Scientist: The target is SixA, a putative phosphohistidine phosphatase from Elusimicrobium minutum: MIYNLNMTSIIFMRHSYALDALESGAKTDAGRVLSTKGITAAEQASKALELRGVKPVKILSSTLKRAIQTAEITSKHFNVPVKQNIELNGGLPTTKYWQFIKENSVENKTIIVISHNPDISVLISALANEHISLAPAEFAVISFEENFSKAILEPIVKEDLNDVR

The starting nanobody is: QVQLQESGGGLVQAGGSLRLSCAASGTILSNYRRGWYRQAPGKERELVASIASDGSTNYADSVKGRFTISRDNAKNTVYLQMNSLKPEDTAVYYCAVSRRISDDSDSYDIYWGQGTQVTVSS

Structure prediction before any mutation:
Amino acid sequence: MIYNLNMTSIIFMRHSYALDALESGAKTDAGRVLSTKGITAAEQASKALELRGVKPVKILSSTLKRAIQTAEITSKHFNVPVKQNIELNGGLPTTKYWQFIKENSVENKTIIVISHNPDISVLISALANEHISLAPAEFAVISFEENFSKAILEPIVKEDLNDVR
Amino acid sequence: QVQLQESGGGLVQAGGSLRLSCAASGTILSNYRRGWYRQAPGKERELVASIASDGSTNYADSVKGRFTISRDNAKNTVYLQMNSLKPEDTAVYYCAVSRRISDDSDSYDIYWGQGTQVTVSS
């Protein structure tokens, strides 16, 4: 559908629920992994995206394990490649973060970006000109007019897993 | 920048007591989870005790009733009182602290001390 409408679109997803620091035996933040709840929520988010009829051509993830795990679950549902990107790890100024994502978008196609709060929520809020805070595994679907001249936000689909935080 | 320094380790006879201390510099620990971990030769590092920023505590089953974690926010420290020590408590003990970088962040700051040896002779 979106592919045939001659619009570029990006699905912005916050990675799913991960174990707290020191809870998983991870010595660093980068080593934190998805919880069992996090695996289930990522599977549910992937199913919700399938039901929307989206046809992504690739997934961009951060290099952090919790994002890679979320991306691998999502990749299985869509059978598309995952590219790991340090630029999605968090900590970049929003303008540079957005520039990286734009440079890796595919004209008139859909990609999925799996990244981290607060960075991903700050970006989608700026694009949509409204306050948006993604929960883990939540996503926003944004379509863009030519040259990213206007962002069109679809309603955020709320996950049916209410045991997070 | 942030440094954790353990002290209070040493050699003790079985049945004895030790008190470990961990002092931080470069940050204020009041909003950190603080914990004690240990690693015996040939074993993985394991949680011994932790205390959350709200004061709630968690203990490994092997130390419940013998070890007590506590904190002193004014002194920027965390303590481990170890009573009724057994030879199997012999390990390097590590202090660790963690917190979210900000309230809605997916990322944590995590810092580890260098470790202090505890040896319990039979």

Where do they meet?

Colleague: Numbering each chain sequentially, the nanobody's CDR3 reaches a basic pocket around target Arg14, His15, Arg32 and Arg66, while its framework lies against target Leu22 and Lys27. The structures and all effects on binding are computed, not measured.

Scientist: Take S98Y, S107E and Y108R. Ser98 rests on target Leu22, Ser107 grazes the pocket, and Tyr108 lies against target Asp20 and Arg32. Does this undermine the design?

Colleague: Yes, predicted binding is far worse, with no reliable pose. Tyr98 may be too bulky, and target Arg32 may repel Arg108.

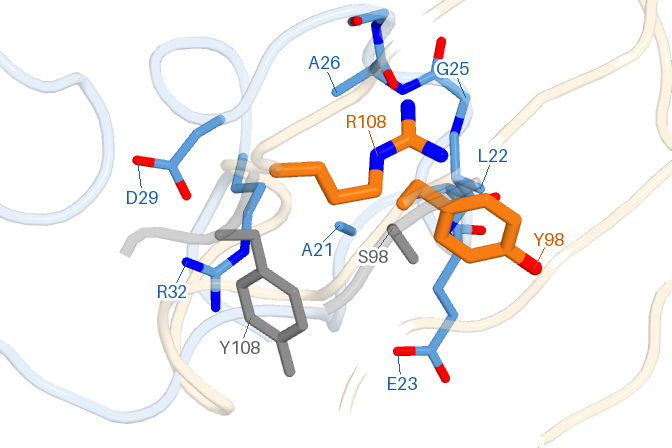
Y108R and S98Y overlaid on the earlier pose near target Leu22 and Arg32, with old side chains gray, new ones orange and target residues blue. Dashes in these pictures mark polar contacts in a single prediction; some don't hold up in repeat predictions, and the text doesn't count them.

Scientist: Rate S105T, D106E and S107W. Ser105 brushes target Pro118; Asp106 salt-bridges target Arg14 and hydrogen-bonds to His15.

Colleague: Strongly negative, most likely, and the placement becomes uncertain. Glutamate keeps the charge but may overshoot the pocket's partners.

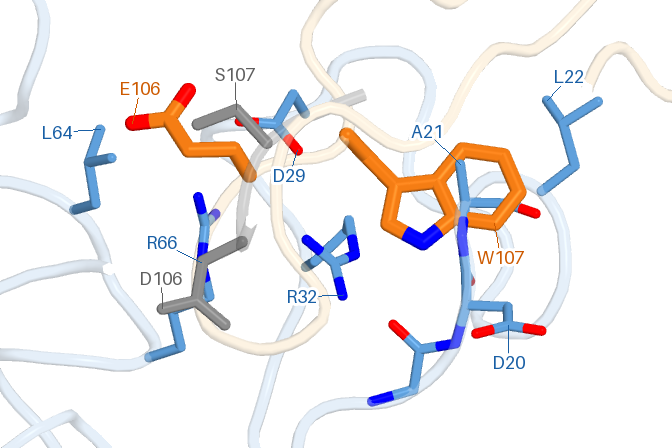
D106E and S107W overlaid on the earlier pose near target Arg32 and Arg66.

Scientist: What happens with I28N, R34M and S107Y? Of these, only Ser107 touches the target, lightly.

Colleague: Predicted affinity rises, making this the working design. Tyr107 packs against target His116 and Pro118 and hydrogen-bonds to Asp119 and the Asn89 backbone, plausibly filling space serine left empty. Met34 skims target Leu22, and binder Tyr37 and Ser50 gain hydrogen bonds, so credit may be shared.

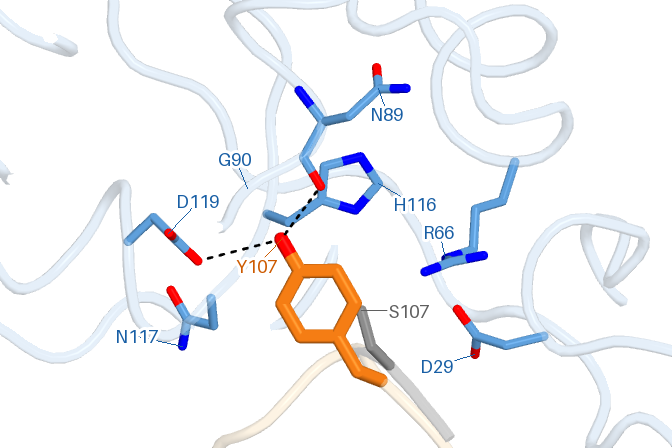
S107Y near target Asn89, His116 and Asp119.

Scientist: Does N31G, S102G and Y107D lose or gain affinity? Only Tyr107 has steady contacts, those just described.

Colleague: The mutant is predicted to lose. Asp107 salt-bridges target Arg66, but sits near the like-charged Asp29 and probably cannot compensate for the missing ring.

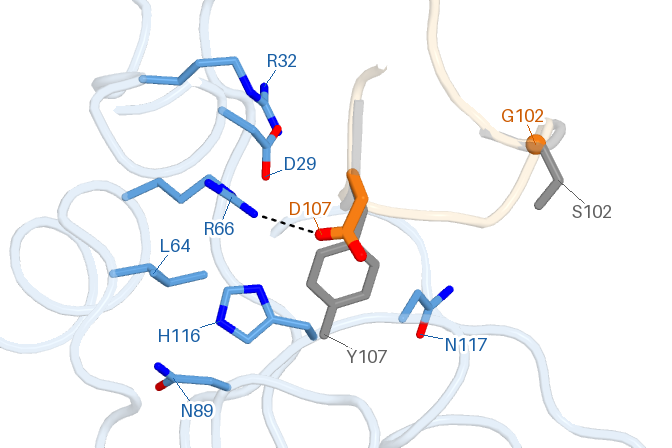
Y107D and S102G, with target Asp29 and Arg66.

Scientist: Do N58S, A96R and Y107K undermine the working design? Asn58 bonds to target Glu23's backbone, Ala96 touches target Leu22, and Tyr107 reaches target Asp119.

Colleague: Yes, badly, in the prediction; no convincing complex forms. Arginine may crowd target Leu22, and lysine lacks tyrosine's flat packing surface.

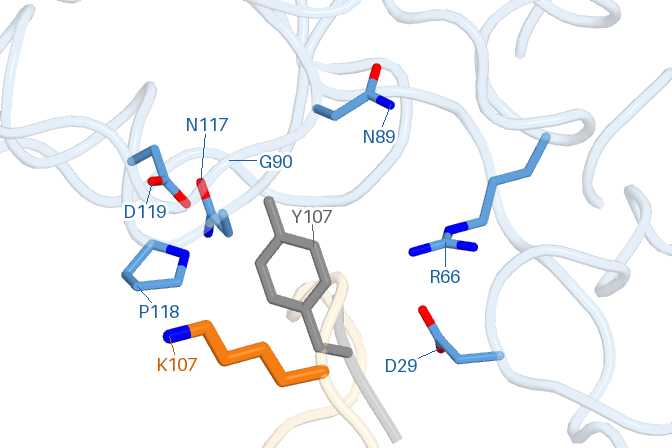
Y107K overlaid on the earlier pose near target Arg66 and Asp119.

Scientist: Rate S98A, Y107D and I110L. Ser98 now hydrogen-bonds to target Asp20, Tyr107 covers target His116, and Ile110 contacts target Ala21 and Thr28.

Colleague: Very negative, most likely. Asp107 behaves as before, Ala98 trades the hydrogen bond for contact with target Leu22, and Leu110 keeps only Thr28. Binder Tyr37 and Ser50 lose bonds too. The steeper drop than with the earlier Y107D mutant suggests position 98 or 110 matters.

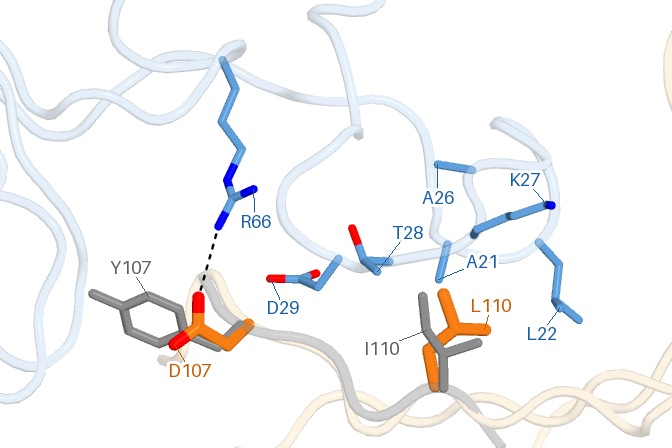
Y107D and I110L near target Ala21, Thr28 and Arg66.

Scientist: What happens with S98G, D106T and Y108F? The originals engage target Asp20, Arg14 and Arg32, respectively.

Colleague: Modelled affinity falls sharply, leaving no dependable pose. I suspect threonine cannot replace a carboxylate in a pocket suited to phosphate, though the other substitutions may contribute.

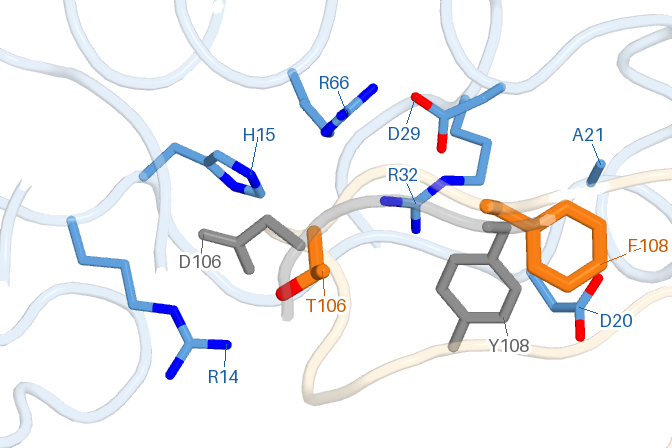
D106T and Y108F overlaid on the earlier pose near target Arg14 and Arg32.

Scientist: Is it a loss or gain for N31S, N58L and I101R? Only Asn58 holds the target, through Glu23's backbone.

Colleague: A predicted gain, and all three enter the working design. Leu58 packs against target Glu23, perhaps more usefully than an exposed hydrogen bond. Ser31 and Arg101 make no steady contact but could act indirectly.

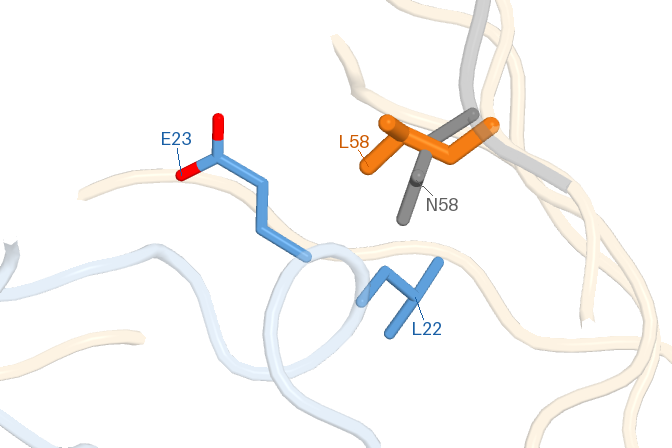
N58L beside target Leu22 and Glu23.

Scientist: Do L58D, D104F and Y107V undermine that? Leu58 meets target Glu23, Asp104 binds target Arg14, Asn117 and Ser133, and Tyr107 bonds to target Asp119.

Colleague: Yes, predicted binding drops steeply. Asp58 disengages, possibly repelled by target Glu23. Phe104 makes only glancing contacts, and Val107 rests on target Asp29 instead. Losing so many polar bonds probably hurts.

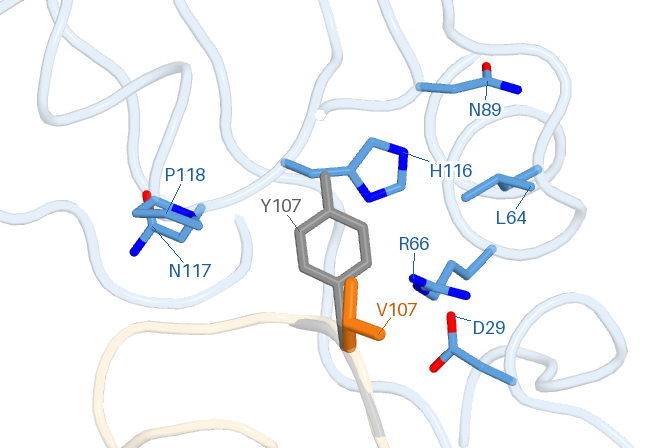
Y107V near target Asp29, His116 and Pro118.

Scientist: Rate R33V, S98F and S105Y. Arg33 salt-bridges target Glu23, Ser98 bonds to target Asp20, and Ser105 skims the pocket's rim.

Colleague: Heavily negative, most likely. Phe98 contacts target Ala21 and Leu22, and Tyr105 meets Pro118, but Val33 hardly reaches the target, and binder Leu47 and Ser50 release Leu22. The added packing apparently cannot repay these losses.

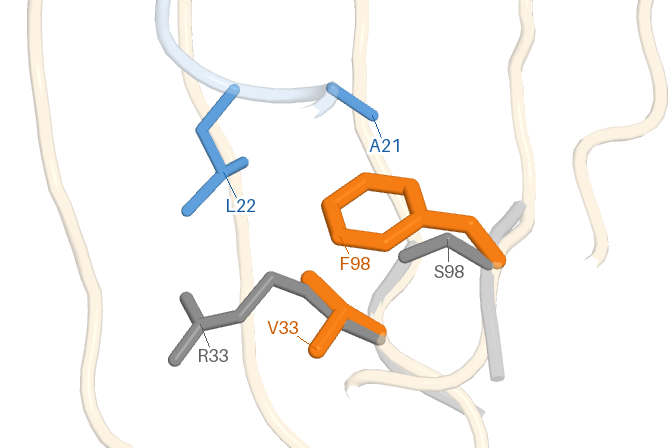
R33V and S98F near target Ala21 and Leu22, with the old binder overlaid on the new pose.

Scientist: What happens with D54G, S102G, D103P and D109N, all at positions without steady target contact?

Colleague: Predicted affinity holds about steady, and the working design stays. The replacements make no lasting contacts either, and a few lost elsewhere seem tolerable.

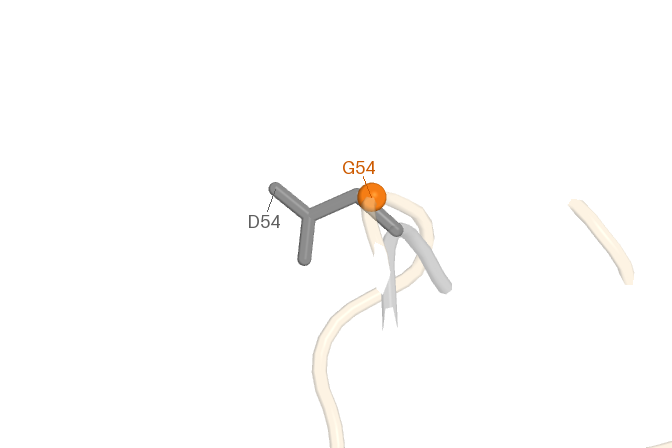
D54G, with no target residue close enough to draw.

Scientist: Does a mutant with S98G, D106N and Y107H lose or gain? The originals bond to target Asp20, Arg14 and Asp119, respectively.

Colleague: It is expected to lose heavily. All three bonds disappear. Asn106 still touches target His15, and His107 retains target Asn89 and His116. Asparagine has aspartate's shape without its charge, suggesting that shape alone is insufficient.

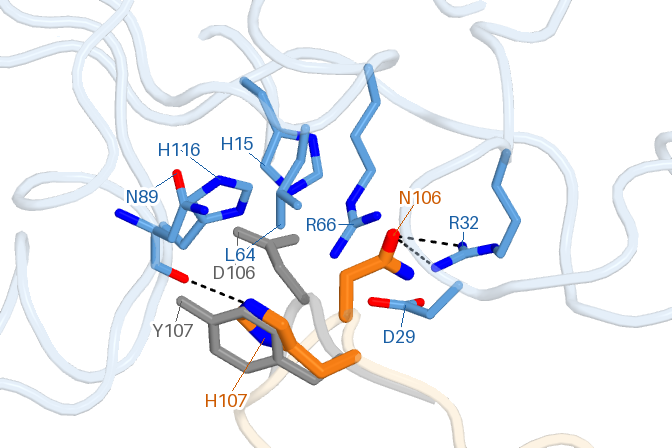
D106N and Y107H near target His15, Asn89 and His116.

Scientist: Do D104H, Y108K and I110D undermine the working design? Asp104 pairs with target Arg14, Tyr108 flanks target Arg32, and Ile110 covers target Ala21 and Thr28.

Colleague: Yes, the prediction is far worse, without a trustworthy pose. Removing a salt bridge and charging two packing positions could each be costly.

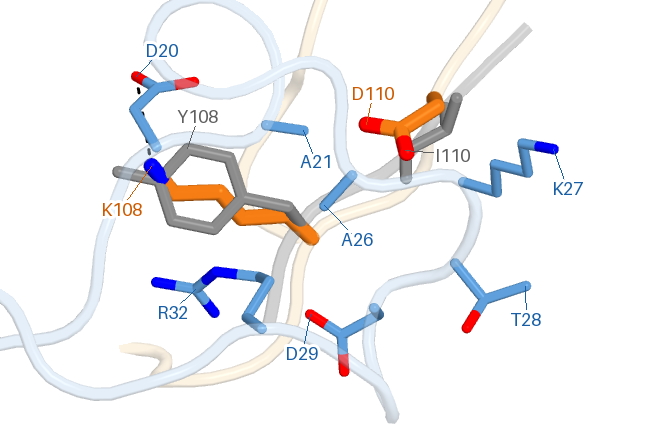
Y108K and I110D near target Ala21, Thr28 and Arg32.

Scientist: Rate G35I, Y107A and Y108D. Gly35 brushes target Leu22, while the tyrosines lie on target His116 and Pro118, and on Asp20 and Arg32.

Colleague: Strongly negative, most likely. Ile35 packs against target Leu22, but Ala107 loses the ring's contacts. Asp108 salt-bridges target Arg32 yet approaches Asp20 and Asp29, whose repulsion may cancel the benefit.

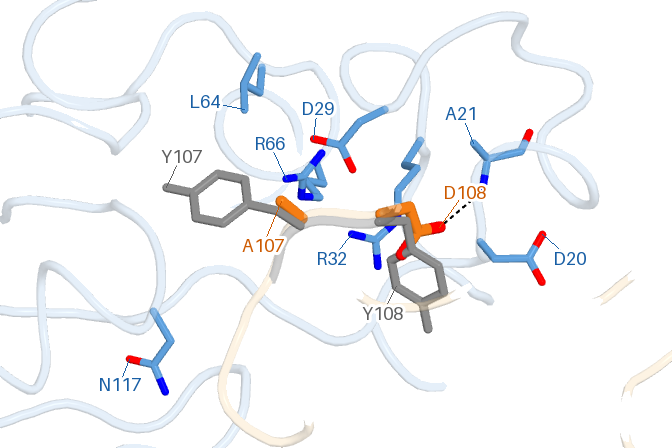
Y107A and Y108D near target Asp20, Asp29 and Arg32.

Scientist: What happens with L58F, S98V and I110V? The originals contact target Glu23, Asp20, and Ala21 with Thr28, respectively.

Colleague: Computed affinity falls. Val110 keeps its partners and adds target Asp29, but Phe58 loses contact and Val98 touches target Asp20 and Leu22 without hydrogen bonding. Binder Tyr37 also loses a bond, so the cause may be spread out.

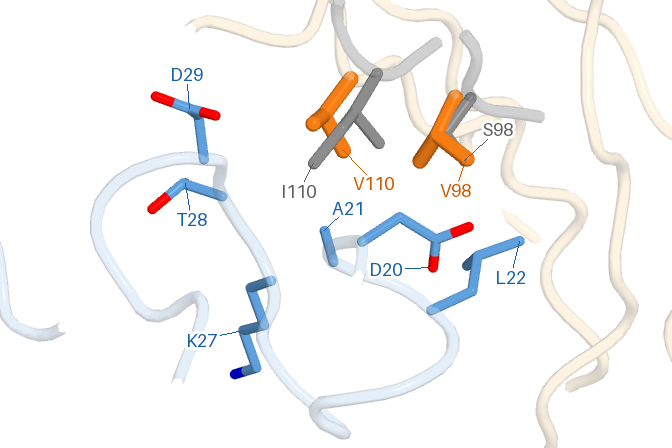
I110V and S98V near target Asp20, Ala21 and Thr28.

Scientist: Loss or gain for L29I, S102G, D103P and Y108H? Only Tyr108 engages the target, packing on Asp20 and Arg32 and bonding through its backbone to Asp29.

Colleague: A predicted gain, so this becomes the working design. His108 keeps the same partners and the others stay clear, so contacts don't explain it. S102G and D103P appeared in a neutral mutant, which hints at His108 or Ile29 without isolating either.

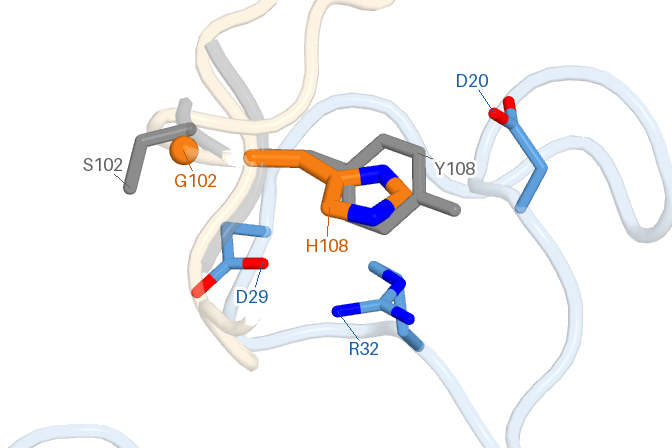
Y108H and S102G, with target Asp20, Asp29 and Arg32.

Scientist: Do S98M, D106E and I110N undermine it? Ser98 touches target Asp20 and Leu22, Asp106 occupies the pocket, and Ile110 covers target Ala21 and Thr28.

Colleague: Yes, severely by prediction, with no settled pose. Glutamate again may be too long, while the others remove a hydroxyl and a hydrophobic surface.

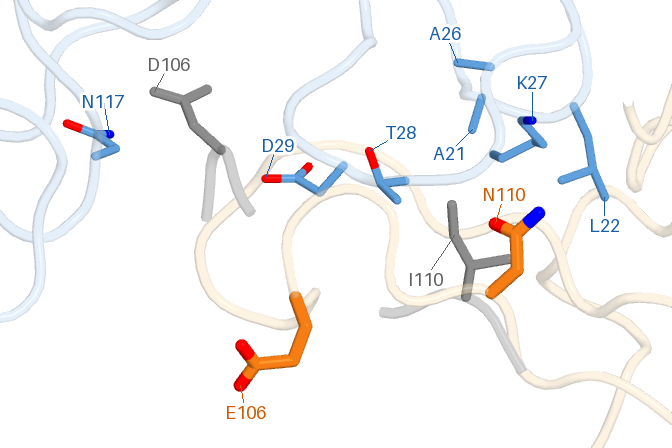
D106E and I110N overlaid on the earlier pose near target Ala21, Thr28 and Asn117.

Scientist: Rate V97G, S98N, D106G and Y107I. Val97 grazes target Leu22; the others bond to target Asp20, Arg14 and Asp119, respectively.

Colleague: Very negative, most likely; the complex cannot be placed reliably. Removing both the pocket's carboxylate and the neighbouring ring probably frees the loop.

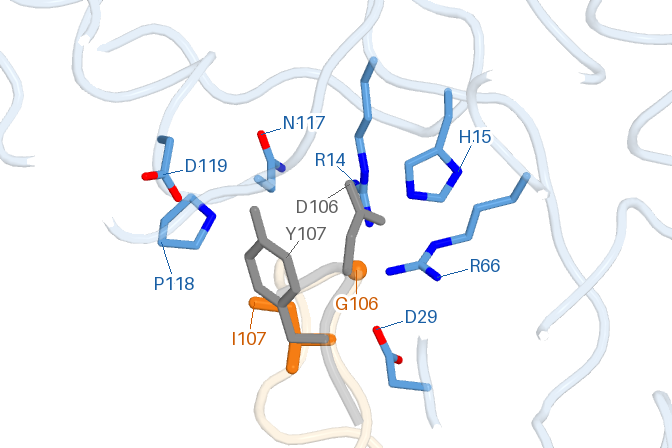
D106G and Y107I near target Arg14, His15 and Asp119.

Scientist: Which design comes out best?

Colleague: The one combining I28N, L29I, N31S, R34M, N58L, I101R, S102G, D103P, S107Y and Y108H. It has a confident modelled interface and far better predicted binding than the start: QVQLQESGGGLVQAGGSLRLSCAASGTNISSYRMGWYRQAPGKERELVASIASDGSTLYADSVKGRFTISRDNAKNTVYLQMNSLKPEDTAVYYCAVSRRRGPDSDYHDIYWGQGTQVTVSS

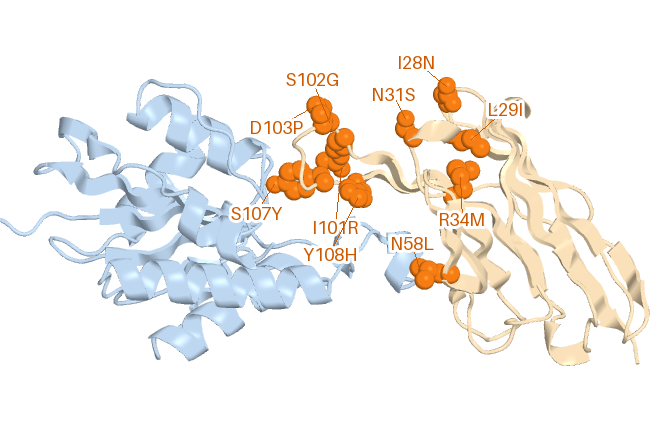
The final complex, with the target pale blue, the binder pale orange and changed side chains as orange spheres.

Scientist: What does this target want from a binder?

Colleague: The predictions favor aspartates at binder 104 and 106, both pairing with target Arg14, and tyrosine at 107, reaching target Asn89 and Asp119. They favor histidine or tyrosine at 108, a small hydroxyl at 98 for target Asp20, and isoleucine at 110. Around target Leu22 and Glu23, keep binder Arg33, Tyr37, Ser50 and Leu58.

Avoid lengthening or neutralizing Asp106, replacing Tyr107 or Ser98, and putting full charges at 108 or 110. Substitutions always came in groups, so each preference is an inference.